The binder covered a largely helical surface of a DUF1828 domain-containing protein from Snodgrassella. This surface comprised a helical stretch near the target's C-terminus, part of a neighboring helix and a loop from earlier in the chain, and it mixed hydrophobic side chains with arginines and lysines. The starting design, an 86-residue minibinder, met it mainly through its first, third and fourth helices. All structures and effects on binding described here were computed, and none was measured in a laboratory.

Target sequence: MTNNEELTLTEDDWEIERRDDGRILLFSPYKIVSGENFCLFLTVNDEEFYLTDDNYVAMTFSQRGWDIPEEVIDELNSWASAKYKYARLTSSGEIIASSGSGNRWALLIAVNEARLLATLMRVKYYIRNRKDLCRTLLQDGL

Starting binder sequence: MEELLKELKKKLKEAMEKSDNIDQEEAEEYMDFLEAIFKAAKKEGNKKFVNVVKSALDYAKNAPNVDPSDVLTIALFVLNEYEELE

Each candidate was made from, and compared with, the working design, meaning the best design up to that point. Substitutions always refer to the binder.

## Candidate 1: Lys47Asn

Lys47, in the binder's third helix, only grazed target Glu11, Asp12 and Tyr30. In the predictions, Lys47Asn appeared to be neutral for binding, and it was not retained. The asparagine made no persistent contact with the target, suggesting that this peripheral position had contributed little despite the acidic residues nearby.

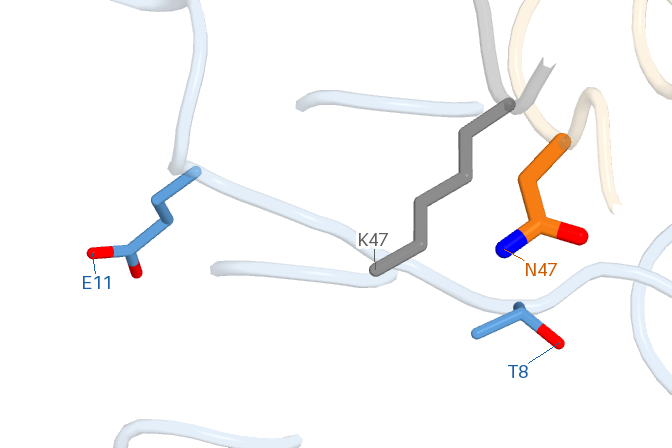
Lys47Asn beside target Thr8 and Glu11, with the old side chain in gray, the new one in orange and target residues in blue. Throughout, dashed lines are the polar contacts of just the one model drawn; the text counts only contacts that most of the models share.

## Candidate 2: Met16Phe + Ser55Thr

Met16, in the first helix, lay against target Cys134 and Leu138, while Ser55, in the third, brushed Leu116, Thr119 and Leu120. Our calculations indicated that the pair favored complex formation, and this candidate became the working design.

Phe16 kept the contact with Cys134, and Thr55 now rested firmly against all three target neighbors. Threonine's extra methyl group may have filled space on this mostly nonpolar patch, but neither substitution was tested alone, so neither could be credited separately.

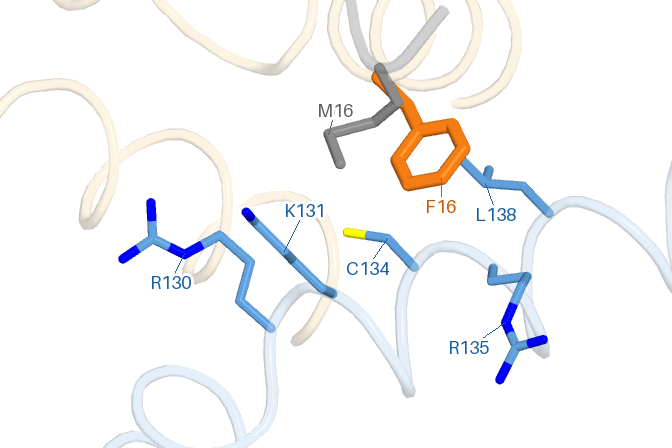
Met16Phe with target Arg130, Lys131, Cys134, Arg135 and Leu138.

## Candidate 3: Ile74Pro + Leu76Met

In the fourth helix, Ile74 touched target Val123, and binder Leu76 touched target Leu133 and Leu137. The predicted effect of the two substitutions on binding was strongly detrimental, and both were discarded. No reliable bound arrangement emerged. Proline lacks the amide hydrogen needed within a helix and probably distorted this interface segment, although a contribution from methionine could not be excluded.

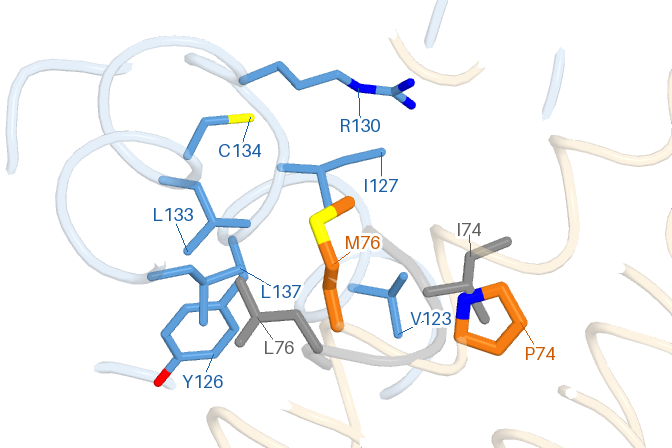
Ile74Pro + Leu76Met with target residues including Val123, Tyr126, Leu133 and Leu137.

## Candidate 4: Asn80Trp

Asn80, further along the fourth helix, rested against target Tyr126. When Asn80Trp was introduced, the computed verdict for binding was impairment, so asparagine stayed. The tryptophan hydrogen-bonded to Tyr126 and reached target Leu133 and Thr136 as well. These added contacts did not explain the decline, and showed that a more extensive interface need not fare better.

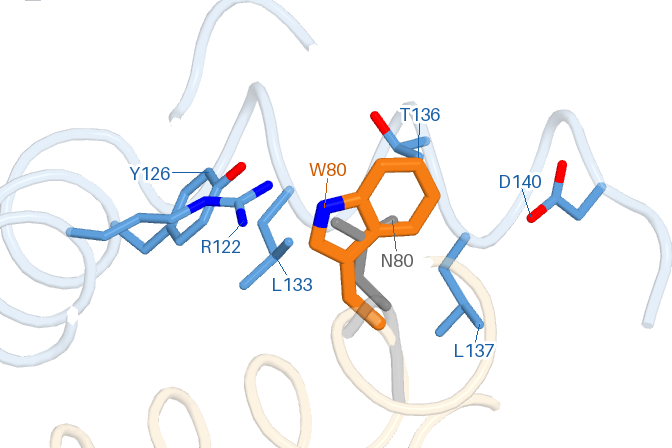
Asn80Trp with target residues including Tyr126, Leu133 and Thr136.

## Candidate 5: Tyr59Phe + Glu81Ser

Tyr59, in the third helix, sat among target Leu76, Trp79, Leu120 and Lys124 and hydrogen-bonded to that lysine. Glu81, in the fourth, formed a salt bridge with target Arg122. As modelled, the combination appeared to leave binding unchanged, and it was not carried forward.

Phe59 kept the same neighbors without the hydrogen bond, and Ser81 had no lasting target contact. Unless the substitutions offset each other, both polar interactions were dispensable while the ring at position 59 remained.

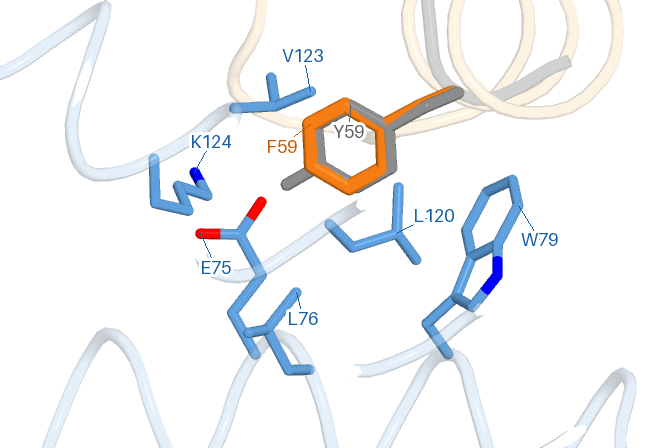
Tyr59Phe with target residues including Leu76, Trp79, Leu120 and Lys124.

## Candidate 6: Asn51Asp

Asn51, in the third helix, made only glancing contact with target Tyr30, Arg115 and Leu116. Our calculations indicated that Asn51Asp was neutral toward complex formation, and the working design stood. Asp51 formed a salt bridge with Arg115, and binder Lys48 formed another with target Asp13. Such pairs may yield little at a protein surface, where the charges must give up favorable interactions with water.

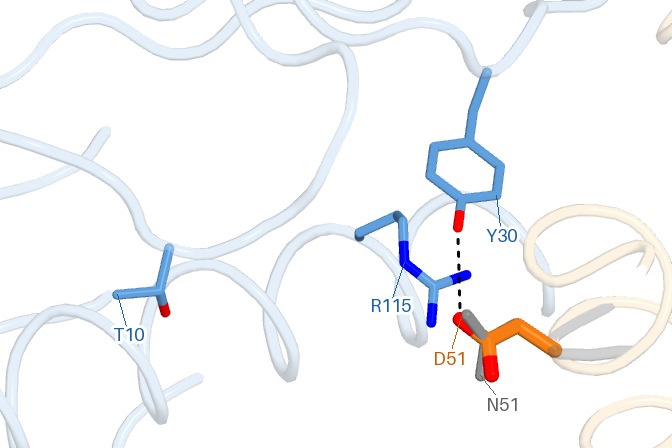
Asn51Asp with target Thr10, Tyr30 and Arg115.

## Candidate 7: Tyr59Leu

Here an aliphatic side chain replaced the ring that lay among target Leu76, Trp79, Leu120 and Lys124. The computed effect of Tyr59Leu on binding was severely detrimental, and tyrosine was kept.

Leu59 touched target Leu120 and Val123 but no longer reached Leu76, Trp79 or Lys124. Binder Val52 and Ile74 also lost contacts, with target Tyr30 and Val123 respectively. Since phenylalanine had been tolerated, the site seemed to need the length and flat face of an aromatic ring, beyond hydrophobicity alone.

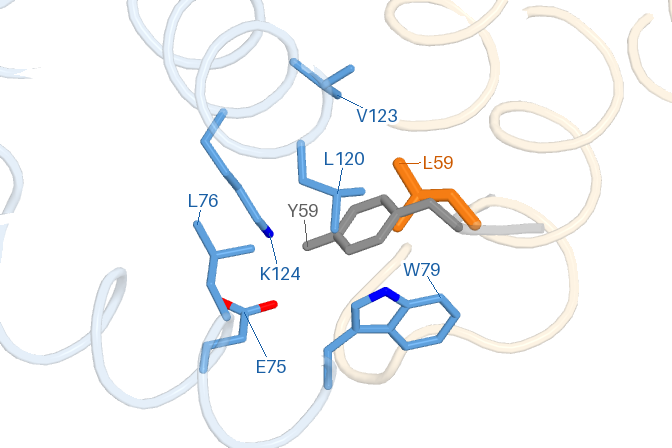
Tyr59Leu with target residues including Trp79, Leu120, Val123 and Lys124.

## Candidate 8: Asp58Trp

Asp58, in the third helix, lay against target Trp79. With Asp58Trp introduced, the predicted verdict was a large impairment of binding, and the substitution was rejected.

Trp58 still touched Trp79, but binder Asn62 no longer did, and binder Tyr59 lost target Leu76 while gaining Val123. The salt bridge from binder Asp20 to target Arg130 also disappeared. The bulky indole may have crowded the area and displaced Tyr59 from its preferred position.

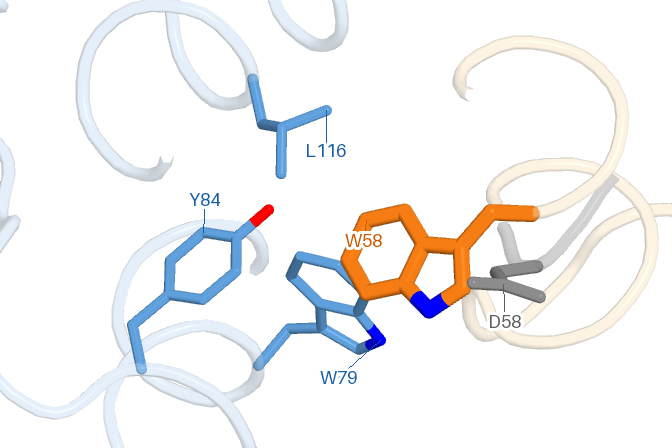
Asp58Trp with target Trp79, Tyr84 and Leu116.

## Candidate 9: Phe16Trp + Asp20Glu

Phe16 touched target Cys134, and Asp20, in the loop after the first helix, was salt-bridged to target Arg130. In the model, lengthening both side chains appeared to be neutral for binding, and neither change was adopted. Trp16 contacted target Lys131 as well as Cys134, whereas Glu20 merely skimmed Arg130 and Lys131. The gain and loss may have cancelled, or both may have been minor.

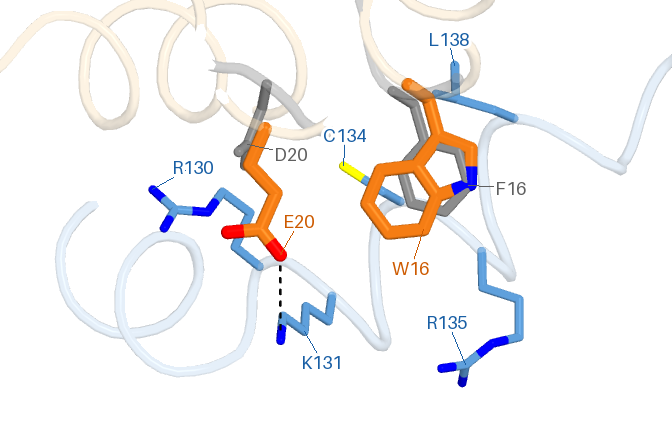
Phe16Trp + Asp20Glu with target residues including Arg130, Lys131 and Cys134.

## Candidate 10: Lys9Thr

Lys9, in the first helix, touched Gly141 near the target's C-terminus. Our calculations indicated that Lys9Thr neither favored nor disfavored complex formation, so the lysine remained. The shorter threonine made only faint contact with target Leu138 and Leu142. Chain ends are often mobile, which may have made the original contact worth little.

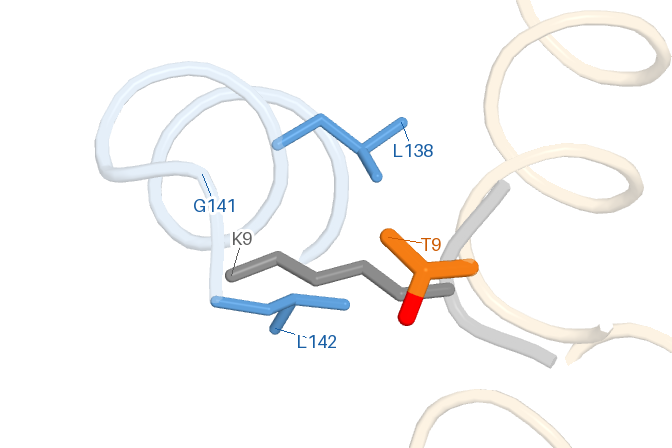
Lys9Thr with target Leu138, Gly141 and Leu142.

## Candidate 11: Lys9Gly

This substitution removed altogether the side chain that touched target Gly141. The predicted effect of Lys9Gly on binding was neutral, and the working design was unchanged. Gly9 only grazed target Leu142. Together with the threonine result, this suggested that the interface depended on neither charge nor bulk at position 9.

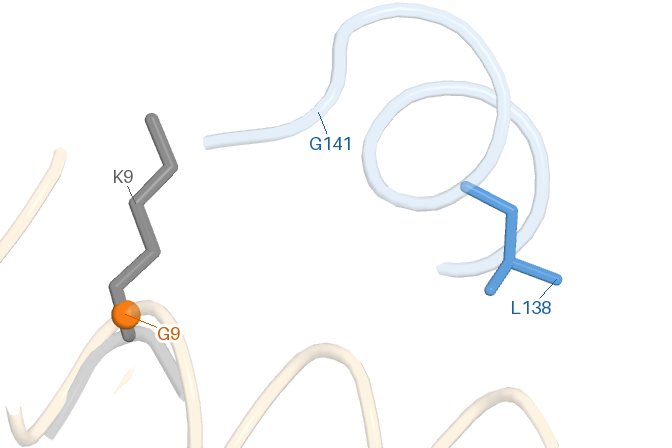
Lys9Gly with target Leu138 and Gly141.

## Candidate 12: Glu81Trp

A large aromatic residue replaced Glu81, the fourth-helix salt-bridge partner of target Arg122. When Glu81Trp was introduced, the computed verdict for binding was no appreciable change, and it was not kept. Trp81 lay against target Lys31 and Arg122, and binder Lys9 gained a salt bridge to target Asp140. With glutamate, serine and tryptophan all accommodated, position 81 seemed permissive.

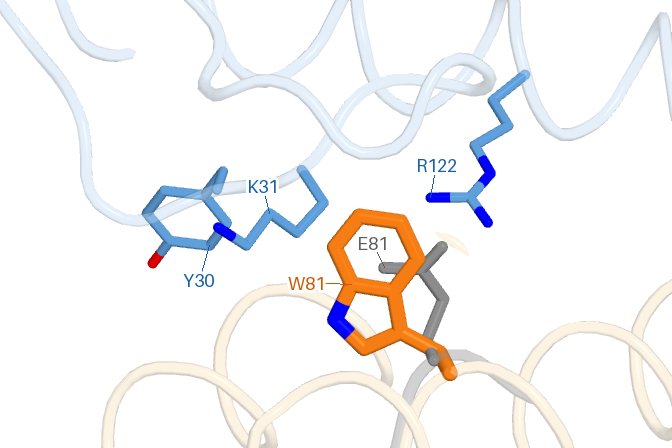
Glu81Trp with target Tyr30, Lys31 and Arg122.

## Candidate 13: Tyr59Lys

A flexible, positively charged side chain replaced Tyr59 amid target Leu76, Trp79, Leu120 and Lys124. In the predictions, Tyr59Lys appeared to compromise binding severely, and it was discarded. The binder could not be placed on the target with any certainty. Like leucine, lysine lacked the ring, and it would also have brought a charge into a mostly hydrophobic site beside Lys124.

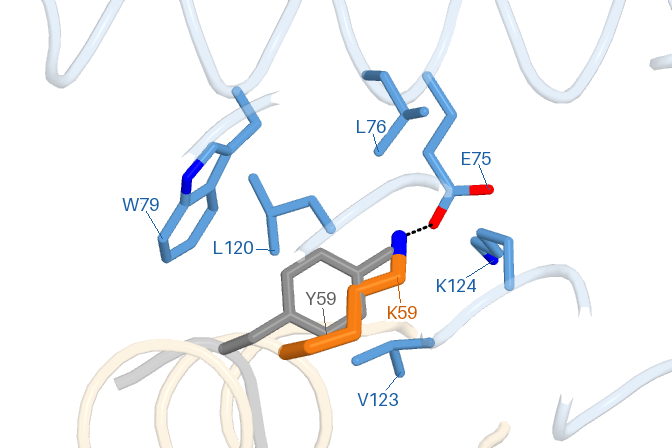
Tyr59Lys with target residues including Leu76, Trp79, Leu120 and Lys124.

## Candidate 14: Leu76Tyr

Binder Leu76, in the fourth helix, contacted target Leu133 and Leu137. Our calculations indicated that Leu76Tyr favored complex formation, and it joined Phe16 and Thr55 in the working design. Tyr76 kept both leucine contacts and added target Tyr126. The larger ring probably spanned this hydrophobic patch more completely, and because the substitution was made alone, the predicted gain could be assigned to it.

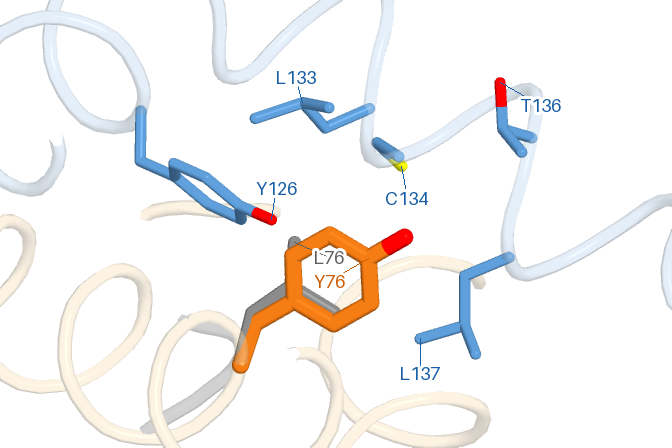
Leu76Tyr with target residues including Tyr126, Leu133 and Leu137.

## Candidate 15: Thr73Gly

Thr73, one helical turn before Tyr76, pressed against target Tyr126, Ile127 and Arg130. The predicted effect of Thr73Gly on binding was favorable, and it was carried into the working design.

Gly73 itself scarcely contacted those residues, but the surrounding interface shifted. Binder Phe16 reached target Arg130, Ile74 moved from target Val123 to Ile127, and Tyr76 hydrogen-bonded to the backbone of target Leu133, while binder Ser69 lost its backbone hydrogen bond to Arg130. Glycine usually destabilizes helices, but here removing a branched side chain may have let the surfaces settle into a better fit.

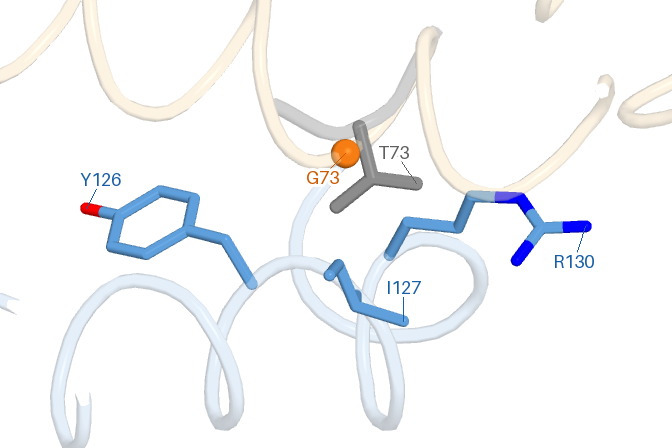
Thr73Gly with target Tyr126, Ile127 and Arg130.

## Candidate 16: Asp70Tyr

Asp70, near the start of the fourth helix, touched target Ile127. With Asp70Tyr introduced, the modelled verdict was a large impairment of binding, and aspartate was retained.

Tyr70 still touched Ile127, and Tyr76 gained target Arg130, but the first helix lost contacts: Lys9 and Lys13 with target Leu137, and Phe16 with Arg130. The ring may have tilted the binder, and losing a negative charge near this basic part of the target may also have mattered.

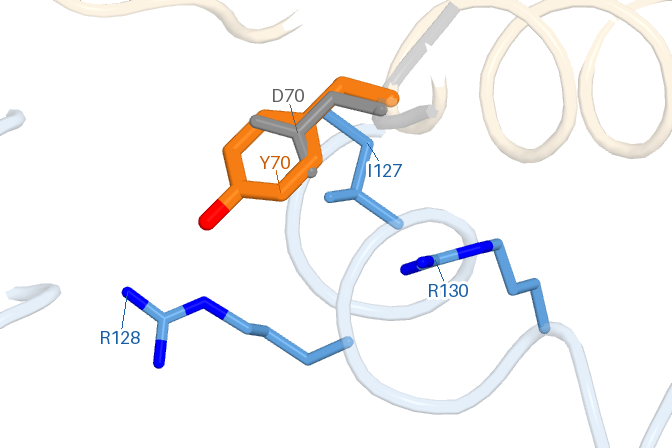
Asp70Tyr with target Ile127, Arg128 and Arg130.

## The resulting design

The best design was candidate 15, which carried Met16Phe + Ser55Thr + Thr73Gly + Leu76Tyr. It was predicted to bind far better than the starting design, and its interface was modelled with confidence.

Final binder sequence: MEELLKELKKKLKEAFEKSDNIDQEEAEEYMDFLEAIFKAAKKEGNKKFVNVVKTALDYAKNAPNVDPSDVLGIAYFVLNEYEELE

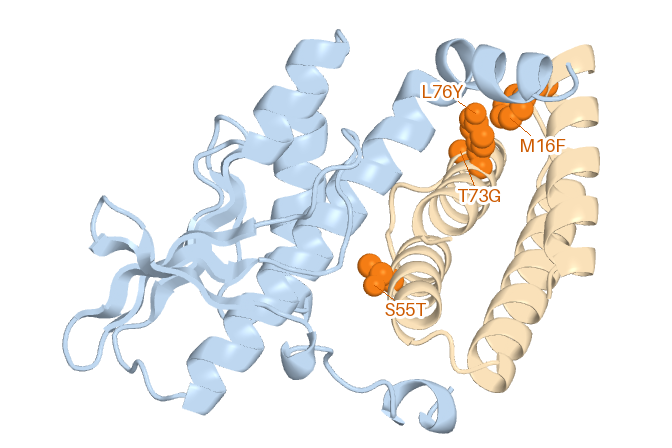
The whole final complex, with the target in pale blue, the binder in pale orange and side chains that differ from the start as orange spheres.

## What the predictions favored

The predictions favored aromatic side chains at two hydrophobic sites. Binder position 59 needed tyrosine, or apparently phenylalanine, among target Leu76, Trp79, Leu120 and Lys124, and position 76 preferred tyrosine to leucine across target Tyr126, Leu133 and Leu137. Binder Phe77, never varied, lay between these sites against target Thr119, Arg122, Val123 and Tyr126. Phe16 near target Cys134 and Thr55 against target Leu116, Thr119 and Leu120 were favored as a pair. At position 73, glycine was preferred to threonine once Tyr76 was present.

Charge changes at positions 9, 47, 51 and 81 made little predicted difference, even when salt bridges were gained or lost. The predictions argued against leucine or lysine at position 59 and probably against proline within the fourth helix. They also disfavored large rings at positions 58, 70 and 80, where the smaller polar residues Asp58, Asp70 and Asn80 suited this target better.